Biochemist: The target is a bacterial PilZ domain protein: MERRSFPRIPVQLHTEIEISVEGLFGIGDRLCPGDTIRCMVTSIDISLGGFSVRILRSPLDTNMSFSAALAYQLVGREITAFFKEEEVTVTGRVVRIDPETMLMAVIITRVSDIGKWREVCGQAIMNYLDE

The starting design is a 94-residue minibinder: HRMLRRSFGIADGWRGVLDGAREVAEKNAEFGKLYDKAMRMHDELYALLLKLRRIYEEKGYLTKADVRELRKKMLEVYYIVFDVYRTAKEILAQ

The two are predicted to dock like this:
């Protein structure tokens, strides 16, 4: 019963994500096989069952650039987004990456607090209507 | 009118979520009551949107009261669509 018709609500939420990079090779030796990396991202849109983000740059502990080959290796991997001000953590799976824009689409698999996520998405809708 | 255009787009997407849950609602009577309520509230939202679009087309603006009414109805429908979505997923995961 998965539906792709969820309204995508444009947002500008700055958040930190962790992506599993086990077995990936990056530029130089900055990627740690078997570890996660943390990236600062800008949320582009959110919905009830997913979100999209754009990776602005490598995390502070790396300076890697995403090639198309490296970006495609992220598809299927688990990511965790930390919305600190909203006090909610959202876990999902990468389902698509556009390597030219570094836009990632994520399907949500778990949230730390469903009530807080409900409020985050509701506030995003209200903000979007007000702009 | 930007707010109206955005509200119509969101409401259309919510209708798709509700349509996707119809088969679950047909097979689960308790969930069907929630689903039916959500469908009625969504119909009320569409009626409000059409009314406000007509008002805007005739007057060239919406009042602050019109905007508050739309915001309130959008939030109310959001909550029940969210409940339908999550409950349907829980039922299907069993």
């Amino acid at each position: 019963m998965e539906r792709r018709s969820f309204p995508r609500i444009p947002v500008q939420l700055h958040t930190e994500i962790e992506i599993s990079v086990e077995g990936l090779f990056g530029i130089g030796d900055r990627l740690c096989p078997g570890d996660t990396i943390r990236c600062m991202v800008t949320s582009i849109d959110i919905s009830l069952g997913g979100f999209s983000v754009r990776i602005l740059r490598s995390p502070l502990d790396t300076n890697m650039s995403f090639s198309a080959a490296l970006a495609y290796q992220l598809v299927g991997r688990e990511i965790t987004a930390f919305f600190k001000e909203e006090e909610v953590t959202v876990t999902g799976r990468v389902v698509r990456i556009d390597p030219e824009t570094m836009l990632m689409a994520v399907i949500i698999t778990r949230v730390s607090d469903i009530g807080k996520w409900r409020e985050v998405c509701g506030q995003a809708i209200m903000n979007y209507l007000d702009e | 009118h930007r707010m109206l255009r955005r509200s119509f787009g969101i409401a259309d997407g919510w209708r798709g979520v509700l349509d996707g849950a119809r088969e679950v609602a047909e097979k689960n009577a308790e969930f069907g009551k929630l689903y039916d309520k959500a469908m009625r509230m969504h119909d009320e939202l569409y009626a409000l949107l059409l009314k406000l679009r007509r008002i805007y087309e005739e007057k060239g603006y919406l009042t602050k009261a019109d905007v508050r009414e739309l915001r309130k109805k959008m939030l109310e429908v959001y909550y029940i669509v969210f409940d339908v979505y999550r409950t349907a997923k829980e039922i299907l995961a069993q």

Where do they meet?

Structural biologist: Binder helix 1 lies against target P7, F6 and Y128. Binder helix 3 follows the target's helical stretch from I114 to D130 and reaches its loop residue L48. These structures, like every binding outcome we discuss, are computed and have not been checked by measurement.

Biochemist: The opening round pairs G16A in helix 1 with L92V in helix 3. What happens?

Structural biologist: Predicted binding is unchanged. Binder G16 has no stable partner, and alanine only grazes target R3. The shorter valine gives up the contact between L92 and target M1, which suggests that contact is worth little. Neither edit is kept.

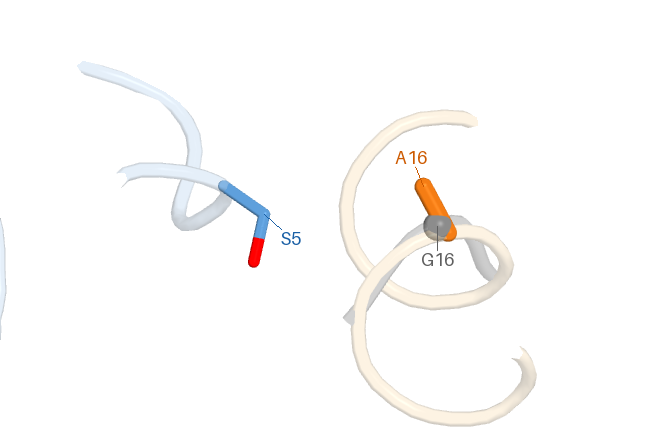
G16A near target S5, with the old side chain in gray, the new one in orange and the target in blue. These views use one predicted model apiece and draw its polar contacts as dashes; the text goes by what most predictions agree on, which may be fewer bonds.

Biochemist: What about Y79E, in helix 3?

Structural biologist: It is predicted to be harmless, but brings no gain and is dropped. Tyrosine rests against target R118 and E119 and hydrogen-bonds to E119. Glutamate instead forms a salt bridge with R118, while binder Y85 loses touch with target L48. The exchange may simply balance out.

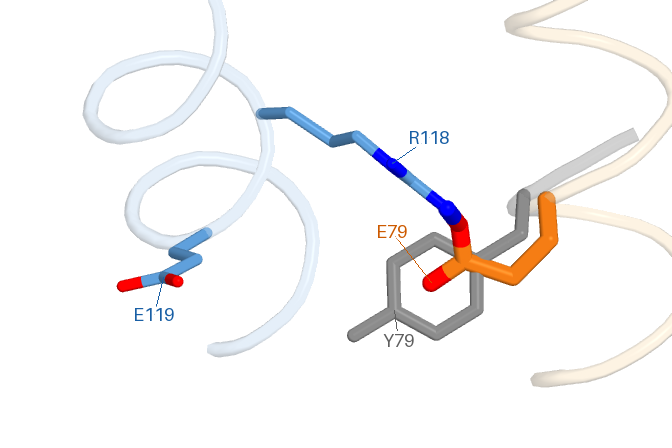
Y79E beside target R118 and E119.

Biochemist: And A88Q, further along that helix?

Structural biologist: The modelled interaction stays about the same. Alanine just brushes target M1, and the longer glutamine finds no lasting partner for its amide. Binder I10 also slips off target P7, at no apparent cost. A88 stays.

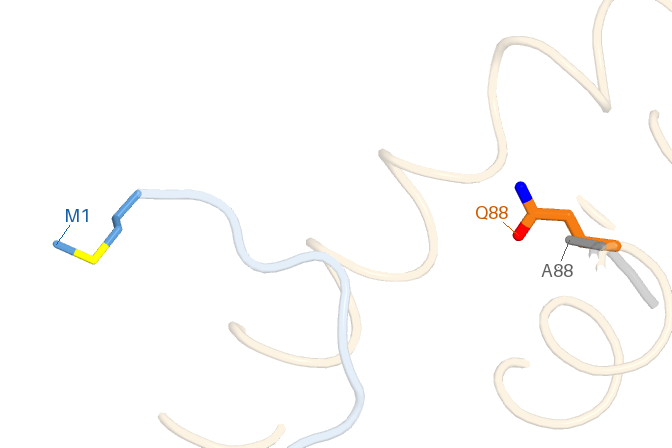
A88Q near target M1.

Biochemist: How does L92F fare?

Structural biologist: It scores level with the starting design and is set aside. The ring fails to hold leucine's contact with target M1, so the extra hydrophobic surface seems to go unused.

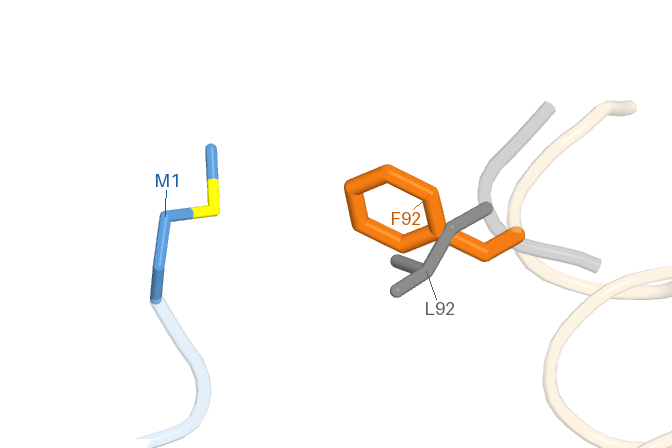
L92F near target M1.

Biochemist: The next round combines R6K in helix 1 with F82L in helix 3.

Structural biologist: That is a large predicted loss, and both are discarded. Lysine keeps arginine's hydrogen bond to the backbone of target Y128 but lacks its salt bridge to E131. Binder F82 sits among target L48, I114 and R118, whereas leucine touches target F6 and L48. Binder Y78 also loses its hold on R118. A smaller side chain at 82 may unsettle this packing, though this round cannot separate the edits.

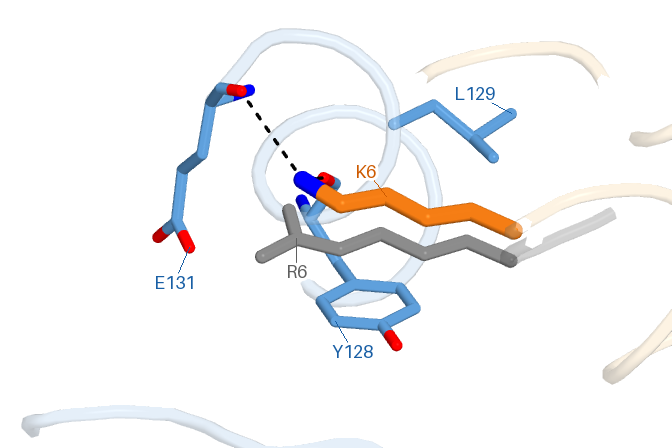
R6K with target Y128, L129 and E131.

Biochemist: What does L75W do in helix 3?

Structural biologist: It leaves predicted binding unchanged. Leucine touches target M126, and tryptophan extends over G122 and Q123 as well. Binder M74 picks up M126 as binder R71 lets go of it. Covering more surface brings no evident benefit here, so L75 remains.

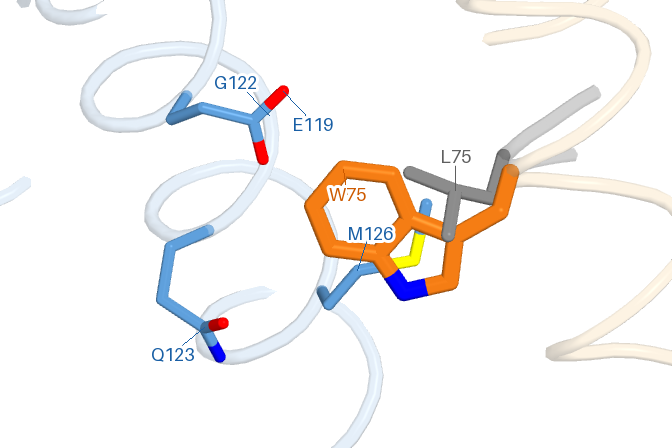
L75W with target E119, G122, Q123 and M126.

Biochemist: And L92K?

Structural biologist: There is neither a predicted gain nor a loss, and it isn't kept. Lysine leaves target M1 and only skims E2, without forming a salt bridge. With valine, phenylalanine and lysine all tolerated, binder position 92 looks peripheral.

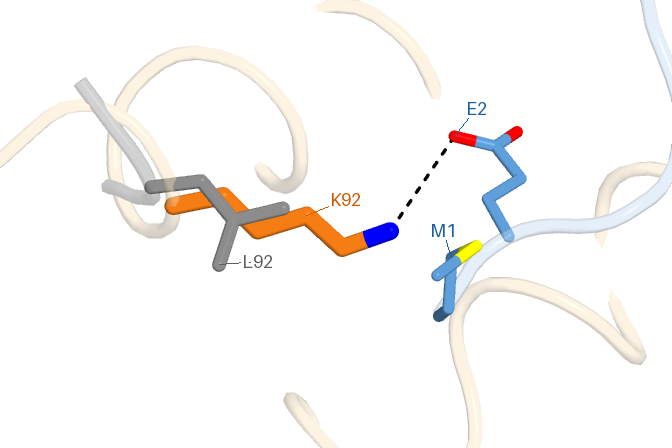
L92K near target M1 and E2.

Biochemist: What happens with R6K alone?

Structural biologist: It is predicted to be harmless, though it is not adopted. The salt bridge to target E131 goes, but lysine hydrogen-bonds to the backbones of Y128 and E131 and lies against Y128 and L129. This points to F82L as the likely cause of the large loss when the two are paired.

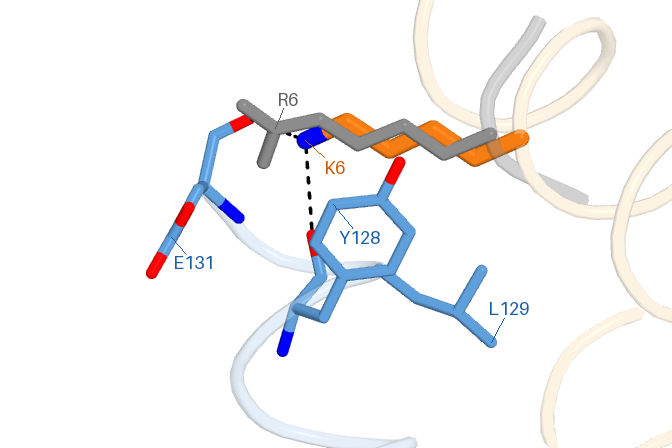
R6K beside target Y128, L129 and E131.

Biochemist: How about R6D with Y79N?

Structural biologist: Predicted binding is reduced, so both are dropped. Aspartate still touches target Y128 but loses the backbone hydrogen bond and the salt bridge to E131. Binder M3 and I10 also release target L129 and P7, respectively. Asparagine at 79 trades tyrosine's contacts for hydrogen bonds to target R118. A short acidic side chain plausibly suits the neighborhood of E131 poorly, but either edit could contribute.

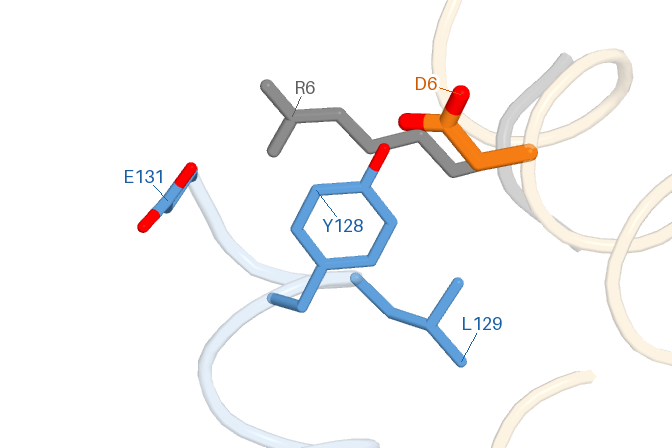
R6D with target Y128, L129 and E131.

Biochemist: Next comes I10M in helix 1, together with Y78Q in helix 3.

Structural biologist: The modelled interaction gets weaker, and neither is retained. Methionine keeps target P7 and I9 while swapping Y128 for I125. Binder Y78 lies across target R118, C121, G122 and I125, hydrogen-bonding to the backbone of that helix; glutamine reaches only target L48 and I125. Glycine leaves room on a helix for a flat ring, so losing the ring is a plausible cause, although I10M may share the blame.

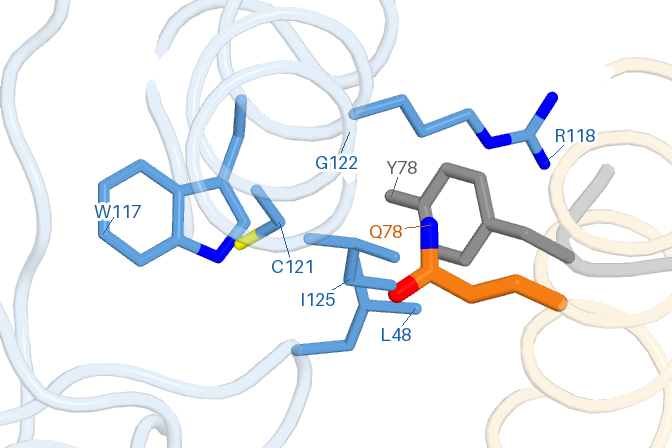
Y78Q with target L48, R118, C121, G122 and I125.

Biochemist: What about R86Y, in helix 3?

Structural biologist: Predicted binding is improved, making this the best design so far. Arginine touches only target I114. Tyrosine keeps that contact, nestles against target L48 and W117, and hydrogen-bonds to W117 and the L48 backbone. Its ring seems to suit the hydrophobic patch while its hydroxyl finds polar partners. Nearby, binder F82 gains target W117, binder Y85 gains target G49, and binder K89 hydrogen-bonds to the backbone of target I108. Y86 is carried forward.

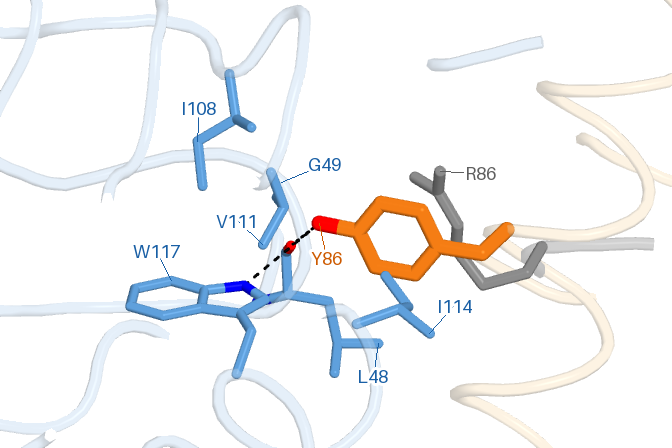
R86Y among target L48, G49, I108, I114 and W117.

Biochemist: On that background, what do Y78F and Y85D do?

Structural biologist: The pair scores below the best design so far and is rejected. Phenylalanine stays on the target helix but cannot make tyrosine's hydrogen bonds. Aspartate at 85 keeps target F6 and L48 while losing M1, G49 and a hydrogen bond to E2. Binder Y86 loses its hydrogen bonds too. Burying a charge beside hydrophobic residues may be costly, but the edits are not separated here.

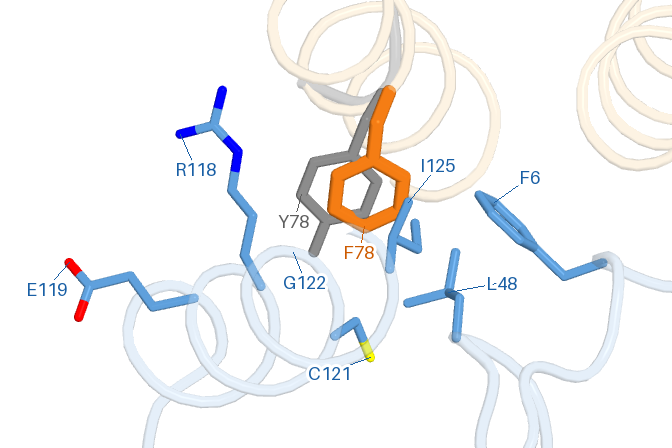
Y78F with target F6, L48, R118, C121, G122 and I125.

Biochemist: And Y78F with R2H, at the start of helix 1?

Structural biologist: Together they are predicted to be harmless, and the design stays as it is. Histidine preserves arginine's hydrogen bond to the backbone of target E131. Phenylalanine preserves tyrosine's packing without its hydrogen bonds, although binder Y86 loses contact with target W117. The hydroxyl at 78 looks dispensable, making Y85D the likelier culprit in the previous round.

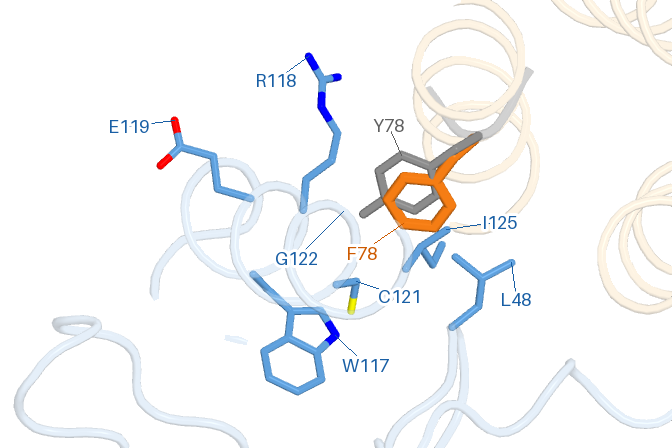
Y78F with target L48, W117, R118, C121, G122 and I125.

Biochemist: What does F82Y do?

Structural biologist: It is predicted to be harmful, so F82 stays. The added hydroxyl hydrogen-bonds to the backbone of target I114, but both this ring and binder Y86 lose target W117. Accommodating the hydroxyl may disturb the aromatic cluster more than the new bond repays.

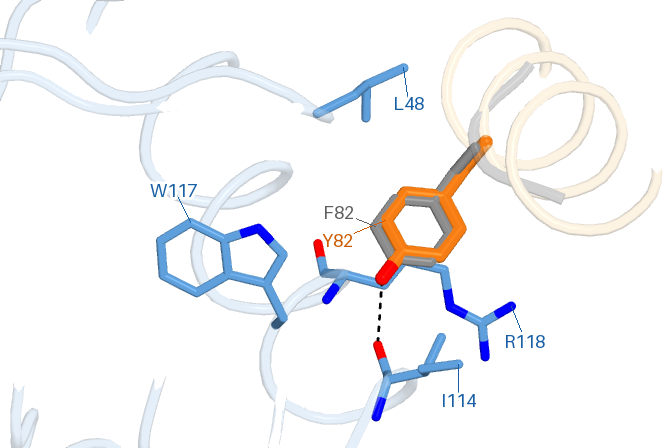
F82Y among target L48, I114, W117 and R118.

Biochemist: How does the round with L75K and Y85E turn out?

Structural biologist: Predicted binding is reduced, and neither goes forward. Lysine still touches target M126, as leucine does. Glutamate at 85 retains only target F6, giving up M1, E2, L48 and G49, and binder F82 and Y86 loosen their hold on target W117. This suggests again that an acid is a poor replacement for the ring at 85, though neither acidic edit is tested alone.

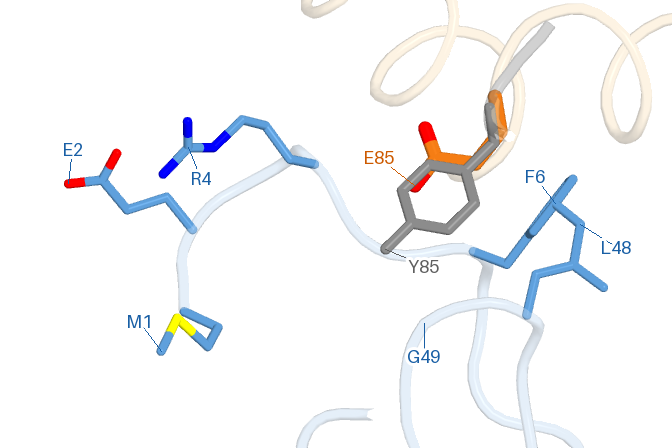
Y85E with target M1, E2, F6, L48 and G49.

Biochemist: What about Y78F with Y79L?

Structural biologist: The modelled interaction gets stronger, and both edits join Y86 in the best design so far. Binder F78 covers target R118, C121, G122 and I125, without tyrosine's hydrogen bonds or its contact with L48. Leucine at 79 leans on target R118, just as tyrosine does in this background. With nothing new formed, the contacts don't explain the gain. Y78F brings no benefit alongside R2H, which hints at a role for leucine, but Y79L is not tested by itself.

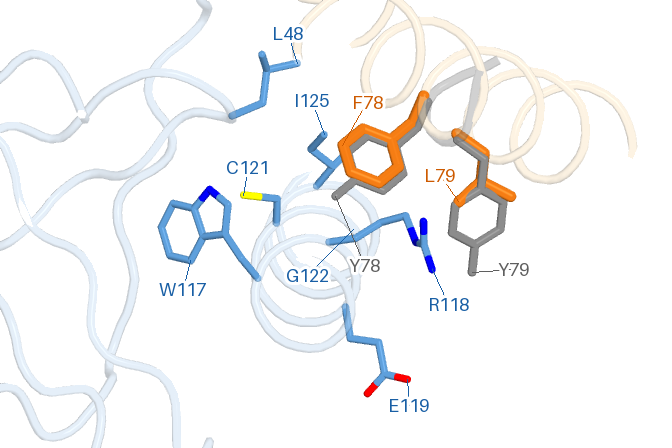
Y78F and Y79L with target R118, E119, C121, G122 and I125.

Biochemist: And M74Q, in helix 3?

Structural biologist: Predicted binding is unchanged, so methionine stays. It rests on target L129, whereas glutamine hardly reaches L129 or M126. Binder R71 and L75 lose their packing against M126, but binder I10 and W14 gain target L129 and I125, respectively, and R71 hydrogen-bonds to the L129 backbone. The neighbors may be compensating.

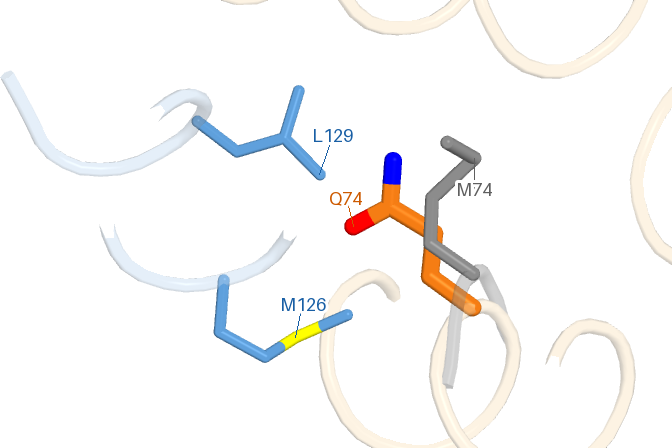
M74Q near target M126 and L129.

Biochemist: What happens with R6K and F78L?

Structural biologist: They score far below the best design so far, and both are discarded. Lysine again loses the salt bridge to target E131. Leucine at 78 holds only target I125, leaving R118, C121 and G122, while binder Y85 and Y86 lose their packing against target L48. Since R6K alone is tolerated in the starting design, the missing ring is the likely cause.

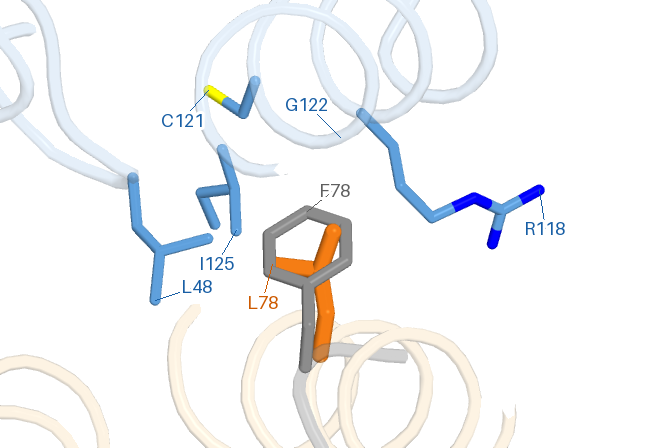
F78L with target L48, R118, C121, G122 and I125.

Biochemist: Which design comes out best overall?

Structural biologist: The one carrying Y78F, Y79L and R86Y, whose predicted binding is greatly improved over the start, with a confidently modelled interface: HRMLRRSFGIADGWRGVLDGAREVAEKNAEFGKLYDKAMRMHDELYALLLKLRRIYEEKGYLTKADVRELRKKMLEVFLIVFDVYYTAKEILAQ

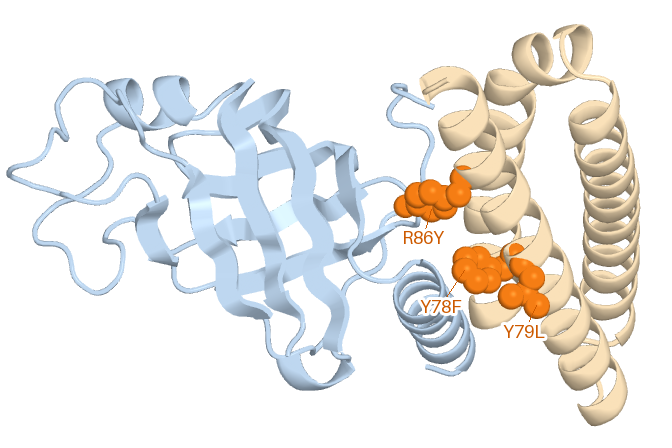
The final complex, with the target in pale blue, the binder in pale orange and the Y78F, Y79L and R86Y side chains as orange spheres.

Biochemist: So what does this target want from a binder?

Structural biologist: The predictions favor an aromatic face on binder helix 3. Position 78 suits a flat ring over target C121, G122 and I125, with no need for a hydroxyl. Position 82 suits phenylalanine among target L48, I114, W117 and R118. Tyrosine at 85 covers target F6, L48 and G49. Tyrosine at 86, the only edit with a predicted gain by itself, combines packing with hydrogen bonds to target L48 and W117.

Around that core, the favored design meets target R118 with binder L79 and a salt bridge from D83, and places a long, positive side chain at binder position 6 beside target Y128 and E131.

The predictions argue against tyrosine at 82. From paired edits, they also caution against leucine at 78 or 82, glutamine at 78, acids at 85 and aspartate at 6. The edits tried at binder positions 16, 74, 88 and 92, like extra bulk at 75, make little predicted difference.